# Fitting a nanobody to a fission yeast kinase

Let's begin with a tyrosine. It sits on a strand of our target, the putative uridine kinase C227.14 from Schizosaccharomyces pombe, and offers a binder both a ring to lean on and a backbone to hydrogen-bond with.

Here is the target: MALQVDAPDVSSYDELYNRAVELLKHQQRVLIGLAGGPGSGKSTLCAILAKAWNERFGSEIVKIIPMDGFHYSLEELDRFDNPEKARALRGAEWTFDADLFYSLVRLMKKITDRELYAPSFDHAIGDPVVDDICVEPKNRILIFEGNYLLLNKPPWSDACKLYDIKAYLPVEHSVARARVAHRHLVSGLCATEEEAIERTDRNDMINLTFVEKNMVTPDIVLQQLRLKTVKTSSL

And here is our starting nanobody: QWQLVESGGGLVQAGGSLRLSCTASGFTFSRYYMGWYRQTAGNEREWVAFITWGGKTTYADSVKGRFTISRDNAKNTVYLQMNSLKPEDTAVYYCAAVPYEGEYDYWGQGTPVTVSS

The predicted pose of the binder on its target:
Amino acid sequence: MALQVDAPDVSSYDELYNRAVELLKHQQRVLIGLAGGPGSGKSTLCAILAKAWNERFGSEIVKIIPMDGFHYSLEELDRFDNPEKARALRGAEWTFDADLFYSLVRLMKKITDRELYAPSFDHAIGDPVVDDICVEPKNRILIFEGNYLLLNKPPWSDACKLYDIKAYLPVEHSVARARVAHRHLVSGLCATEEEAIERTDRNDMINLTFVEKNMVTPDIVLQQLRLKTVKTSSL
Amino acid sequence: QWQLVESGGGLVQAGGSLRLSCTASGFTFSRYYMGWYRQTAGNEREWVAFITWGGKTTYADSVKGRFTISRDNAKNTVYLQMNSLKPEDTAVYYCAAVPYEGEYDYWGQGTPVTVSS
Repeated sequence: MALQVDAPDVSSYDELYNRAVELLKHQQRVLIGLAGGPGSGKSTLCAILAKAWNERFGSEIVKIIPMDGFHYSLEELDRFDNPEKARALRGAEWTFDADLFYSLVRLMKKITDRELYAPSFDHAIGDPVVDDICVEPKNRILIFEGNYLLLNKPPWSDACKLYDIKAYLPVEHSVARARVAHRHLVSGLCATEEEAIERTDRNDMINLTFVEKNMVTPDIVLQQLRLKTVKTSSL
Repeated sequence: QWQLVESGGGLVQAGGSLRLSCTASGFTFSRYYMGWYRQTAGNEREWVAFITWGGKTTYADSVKGRFTISRDNAKNTVYLQMNSLKPEDTAVYYCAAVPYEGEYDYWGQGTPVTVSS
């Protein structure tokens, strides 16, 4: 299924694709760092792009590696100076193991001829799952996606030097706020809408602003994905 | 501060077995990919095997089915079990904590293995 967008500017997805394909002519693996703040819809966009591109190539050429797998575990957060604060503010930049993430990006750029593994995050358990994502030589395009991939702060900024393409998905703050609050309620992180909004404002919206103010210049700014009419019962 | 110490090398006849060990200190061992590499005189170091944080393994084609990498996070130790050894396996074997702080790999001192025909 071709990627369809109702917005007037659909060229950013085609530009990303065309740059990646051009690079594949000259290198075995292309690394895309795709950043967006909380509520940007970056995970959904990445899934749509990966499906469309894999269909075009007739193989699993694209693999998505979410930053979520690089959360410090709850056990690790409990060793912080203020564990209650660390757990309460989980999702802030400093609650991720950025050094481990950078190590993985270096491995995936350097080693393209054998299987490597990345962690994922299990929301039901509330913790990372080691070695859950398998990256194979056939996965010639890796999309790393997360909040802080383009952050202008070491080691995130060191990882930026390794991405072949830096992409950013902006989001209107009111849209992000509504999406994130809804997610907290549906996931069971928050019991009420009022609690979900308060947590979103105290944590996720601060993280969104931090990203916006502290990012390196992206190569491509992506258009928000707009789908044709979707009934709320299907969400 | 970081130390990797290999042991277990020696002289063995073709078809024989050796088990290499590498003990780590000075870093959080469980958070790193660990690997074995080997080097013959005048050549670049050749990758042999990796083991992930969670214990999944990958091998160079030249050693698949003969070598097994493993780790014991409680002992900060990585192992290489080498079976069905061939003269072309003769090399100095190095363990590494791969990679950290950008472009650096951390290496041990190496342990020599000689396989005689």

Numbering is sequential along each chain, with no antibody scheme. Nothing is measured in a lab: structures and outcomes alike are computed predictions.

Our tyrosine is target Y117. Binder Y33 bonds to its backbone while resting on target L107 and L116. Binder W53 covers the target's helical L100 and L104, and binder R31 pairs with target D97. Each mutant is made from the best design so far, the incumbent, and judged against it.

## CDR2 and CDR3, across strand and helix

The interaction between the target and the G54W/T58K/P99Q mutant is predicted to suffer badly. In the incumbent, the G54 backbone bonds to target D131, and binder P99 lies against target R106 and L107. A tryptophan may crowd the CDR2 turn, but the mutant has no reliable pose, and we cannot blame any single replacement.

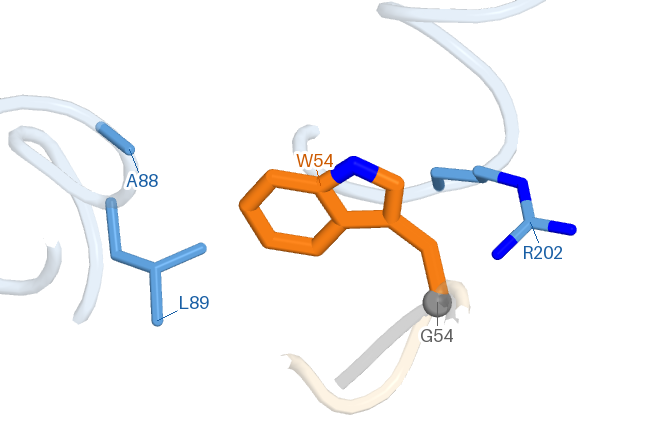
G54W, with the old binder overlaid on the new pose, shows the old residue in gray, the new in orange, and target A88, L89 and R202 in blue. Each close-up shows one of several predicted models, with close polar atoms joined by dashes; the discussion ignores those that don't recur across predictions.

K56R/T58R/E103W greatly weakens predicted binding. Binder K56 starts out against target Y117 and D131, while the other two positions only graze the target. Larger side chains may fit poorly here, though without a trustworthy pose that remains a guess.

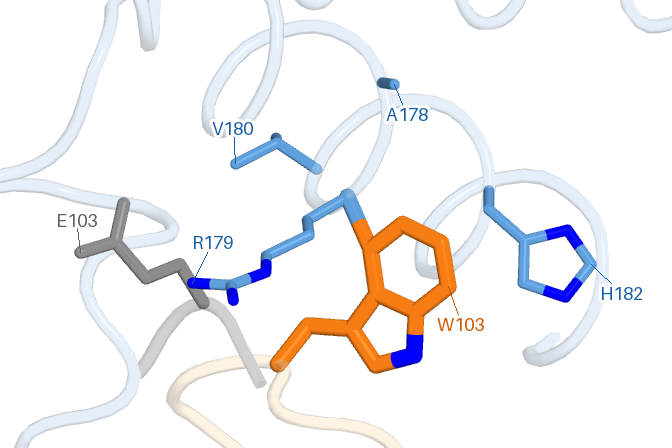
E103W appears with target A178, R179, V180 and H182, the old binder overlaid on the new pose.

What happens to predicted binding with S30R/E103D is that it stays about level. R30, in CDR1, gains a salt bridge to target E76, while the shorter D103 loses a faint touch on target R106. We keep the starting design.

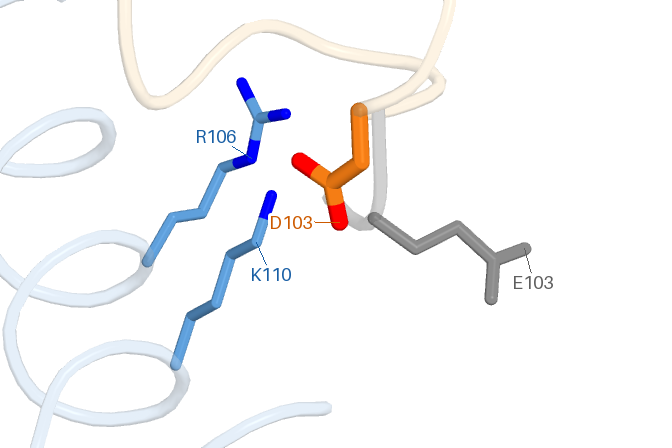
E103D appears with target R106 and K110, the old binder overlaid on the new pose.

The modelled interaction with the T58I/V98I/Y100E/E101P mutant benefits greatly. Both isoleucines turn glancing contacts into real packing, I58 on target E115 and Y117, and I98 on target L107. Binder Y100 has no steady partner, whereas E100 makes a salt bridge to target K110 and a backbone hydrogen bond to target R106. P101 gives up a light touch on that arginine, and binder R31 settles against target L100.

Greasy side chains on greasy surface, and an acid beside basic residues, make a plausible explanation, although the four replacements share the credit. This becomes our incumbent.

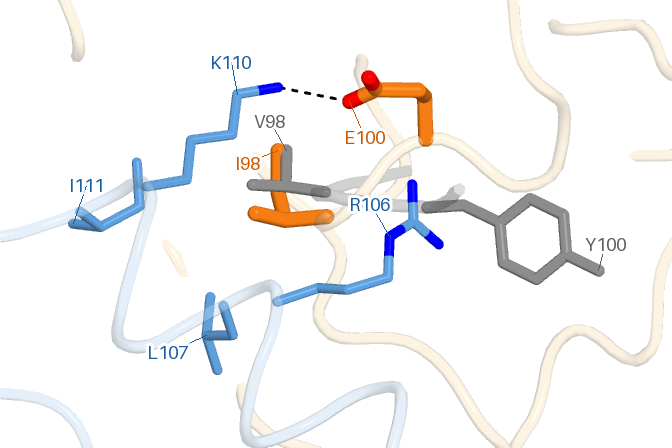
Y100E and V98I appear with target R106, L107, K110 and I111, the old binder overlaid on the new pose.

T52I/P99E sharply weakens computed binding, and no dependable pose emerges. Binder T52 packs against target Y117 and hydrogen-bonds to target D131, while binder P99 rests on target R106. Isoleucine has no hydroxyl, and glutamate lacks proline's rigidity, so either could be responsible.

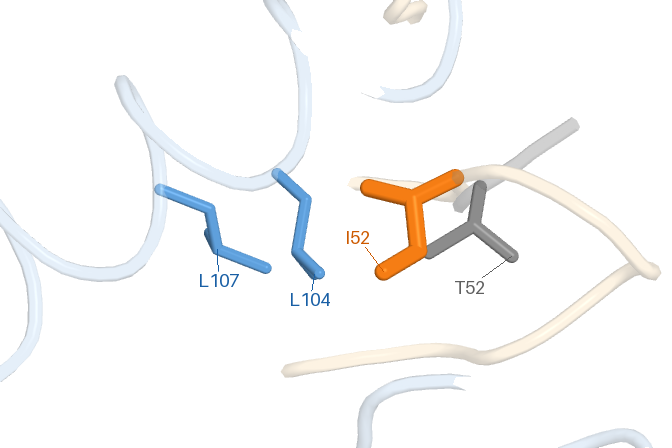
T52I appears with target L104 and L107, the old binder overlaid on the new pose.

## The leucine patch and its acidic rim

With W53F/Y104W/Y106H, predicted binding stays roughly put. The smaller F53 ring still covers target L100 and L104, and binder positions 104 and 106 have no steady contact before or after. Binder R31 adds contacts with target D99 and S103, and the K56 backbone bonds to target D131, but the incumbent stands.

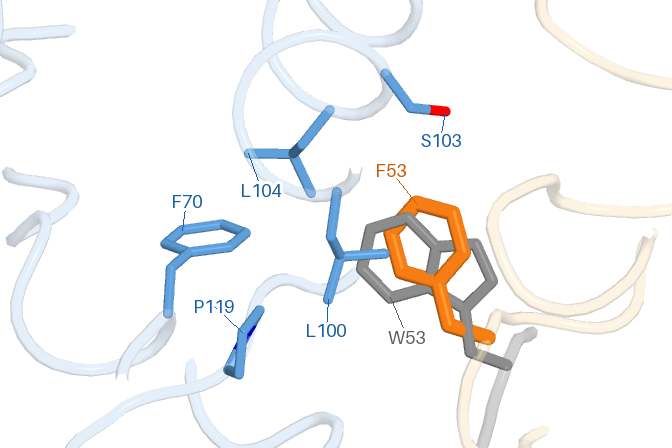
W53F is shown among target F70, L100, S103, L104 and P119.

The predicted interaction with the W53F/Y104W mutant suffers. We see the same leucine packing and the same added contacts, but binder F50 loses its hold on target I111. The only sequence difference from the previous mutant is the absence of Y106H, so that histidine seems to help indirectly in this background.

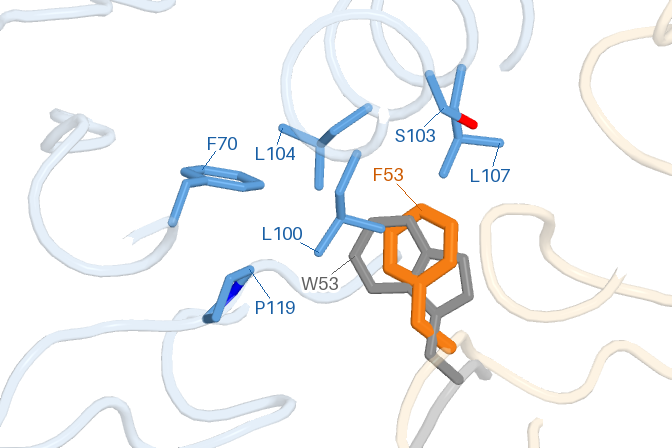
W53F is shown with target residues including L100, L104 and L107.

S30R/A96V/E103D weakens expected binding. This time R30 merely brushes target E76 and D97, and binder positions 96 and 103 remain without steady partners. Binder R31 and P99 gain contacts on the helix, while T52 loses its packing on target D131. These mixed changes don't clearly explain the drop.

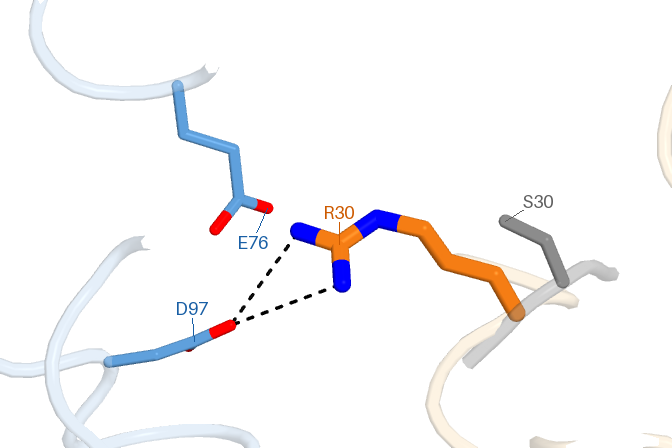
S30R is shown with target E76 and D97.

What happens to modelled binding with S30R/W53F/Y104W is that it goes up slightly. Where serine has no partner, R30 forms a salt bridge with target D97. Its neighbour R31 pairs with target D99 and makes a backbone bond to target S103. F53 keeps the leucine contacts, and W104 stays off the interface.

Notice that W53F/Y104W alone loses ground, so S30R makes the difference here, probably by engaging the acidic rim. All three replacements go into the new incumbent.

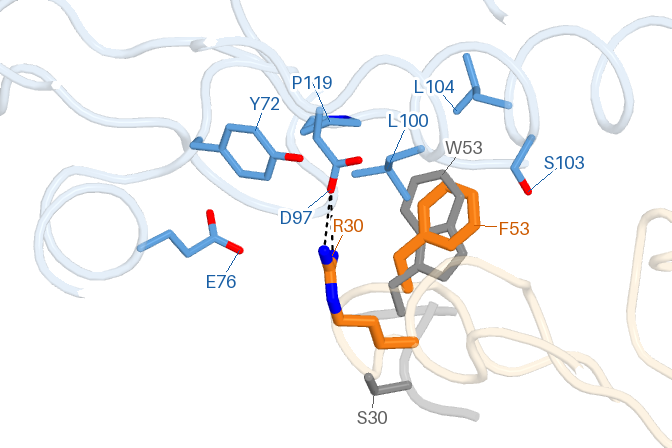
W53F and S30R are shown with target residues including E76, D97, L100 and L104.

## The strand edge, the helix and the framework

The computed interaction with the T23A/T40A/I58Q/K86R mutant suffers slightly. The three framework positions make no steady target contact. Q58 trades isoleucine's packing on target E115 and Y117 for a hydrogen bond to the E115 backbone. Binder F50 and T52 also lose packing, which may outweigh new links from binder G54 to target D131 and from binder D105 to target K110.

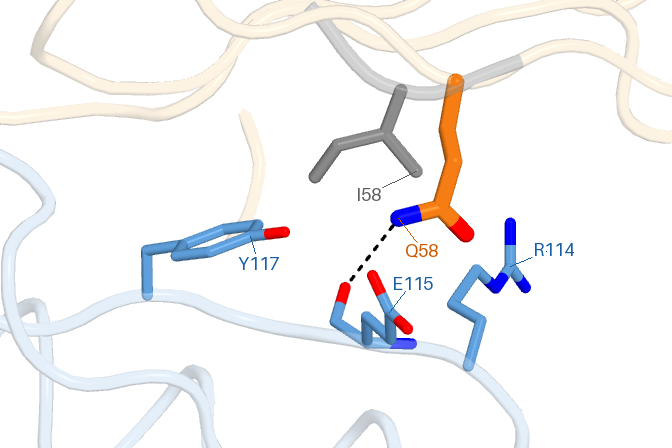
I58Q is shown with target R114, E115 and Y117.

F53W/E103D/W104Y weakens predicted binding. Either ring at binder position 53 covers target L100 and L104, and neither ring at binder position 104 has a steady contact. D103 even gains a salt bridge to target R106. The contacts don't account for this loss, and they remind us that an extra salt bridge guarantees nothing.

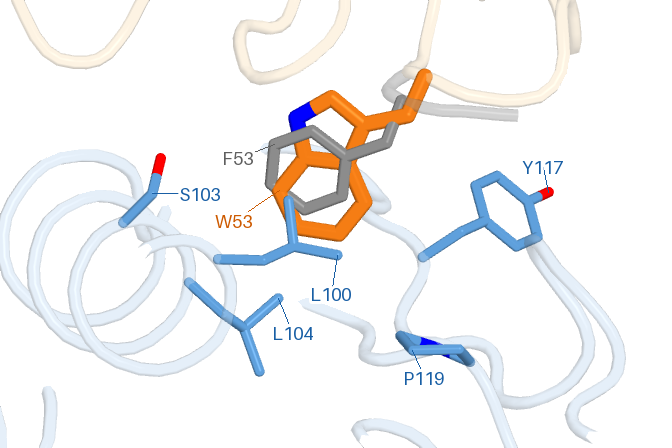
F53W is shown among target L100, S103, L104, Y117 and P119.

With I58Q/T77S, expected binding goes down. Binder position 77 is off the interface. Q58 bonds to the backbone of target E115 and packs against that residue, but leaves Y117. Although binder G54 gains its bond to target D131, F50 loses target L116, and T52 loses packing on target Y117 and D131. Looser packing along the strand is a likely cause.

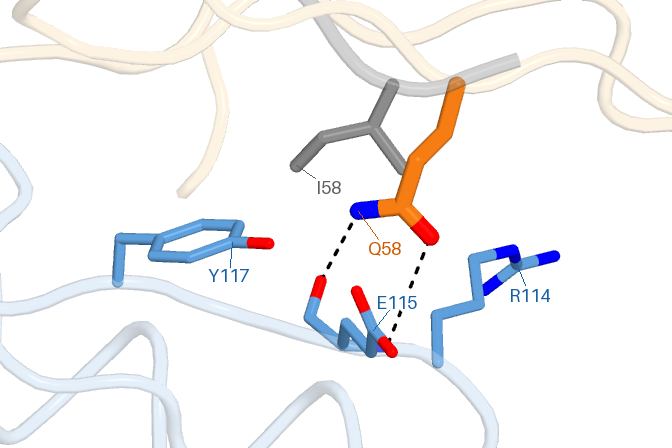
Target R114, E115 and Y117 are drawn around I58Q.

The predicted interaction with the W2V/G35A/W47L/I58Q/T77S mutant is essentially unaffected. Q58 again swaps packing for a bond to the target backbone, and binder F50 and T52 again loosen. L47 rests on target R114 just as tryptophan does, while V2, A35 and S77 have no steady partners. Binder Y32 and G54 gain hydrogen bonds to target R106 and D131, respectively. Together, the three added replacements appear to offset I58Q/T77S, but the incumbent stays.

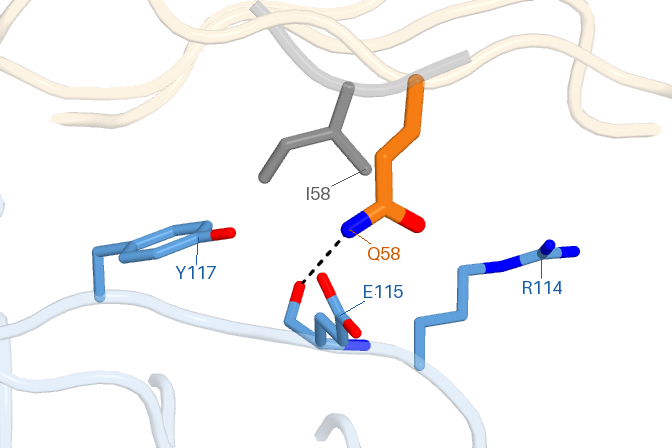
I58Q in this mutant is drawn beside target R114, E115 and Y117.

T23A/E44K/P87A/Y106S slightly strengthens modelled binding. None of these binder positions holds a steady target contact before or after, so the contacts offer no explanation. We carry all four forward.

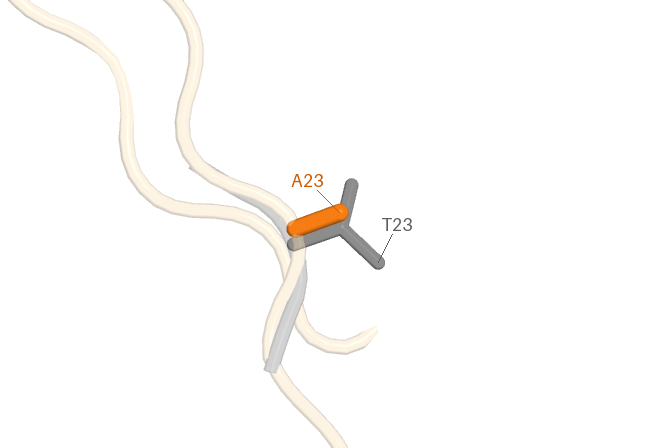
T23A is shown with no target residue close enough to draw.

## The whole interface

That mutant is our overall best, predicted to bind far better than the start, with a confidently modelled interface. It carries T23A/S30R/E44K/W53F/T58I/P87A/V98I/Y100E/E101P/Y104W/Y106S.

Here is its sequence: QWQLVESGGGLVQAGGSLRLSCAASGFTFRRYYMGWYRQTAGNKREWVAFITFGGKTIYADSVKGRFTISRDNAKNTVYLQMNSLKAEDTAVYYCAAIPEPGEWDSWGQGTPVTVSS

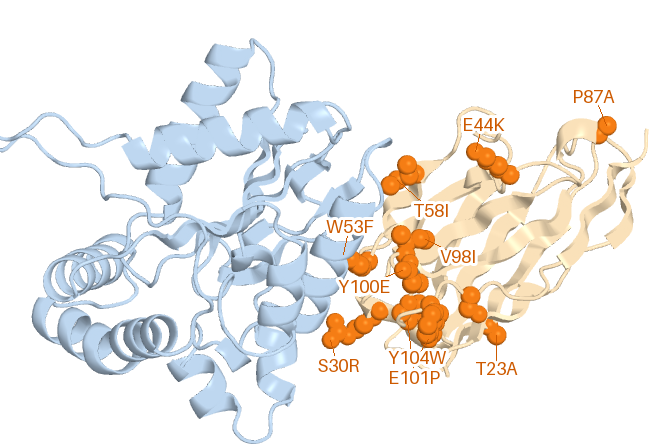
The final complex shows the target in pale blue, the binder in pale orange, and side chains that differ from the start as orange spheres.

So what does this target want? The predictions favor a hydrophobic centre, with binder Y33, F50, F53, I98 and P99 covering target L100, L104, L107, I111 and L116. Around target Y117, they favor isoleucine at binder position 58, alongside the small, hydrogen-bonding T52 and the long side chain of K56. At the edges they favor matched charges: arginines at binder positions 30 and 31 for target D97 and D99, and glutamate at binder position 100 for target R106 and K110.

They argue against trading the packing at binder position 58 for glutamine's hydrogen bond. They also urge caution at binder positions 52, 54, 56 and 99. Those are only ever changed alongside other replacements, but every mutant that disturbs one loses a reliable pose and much of its predicted binding.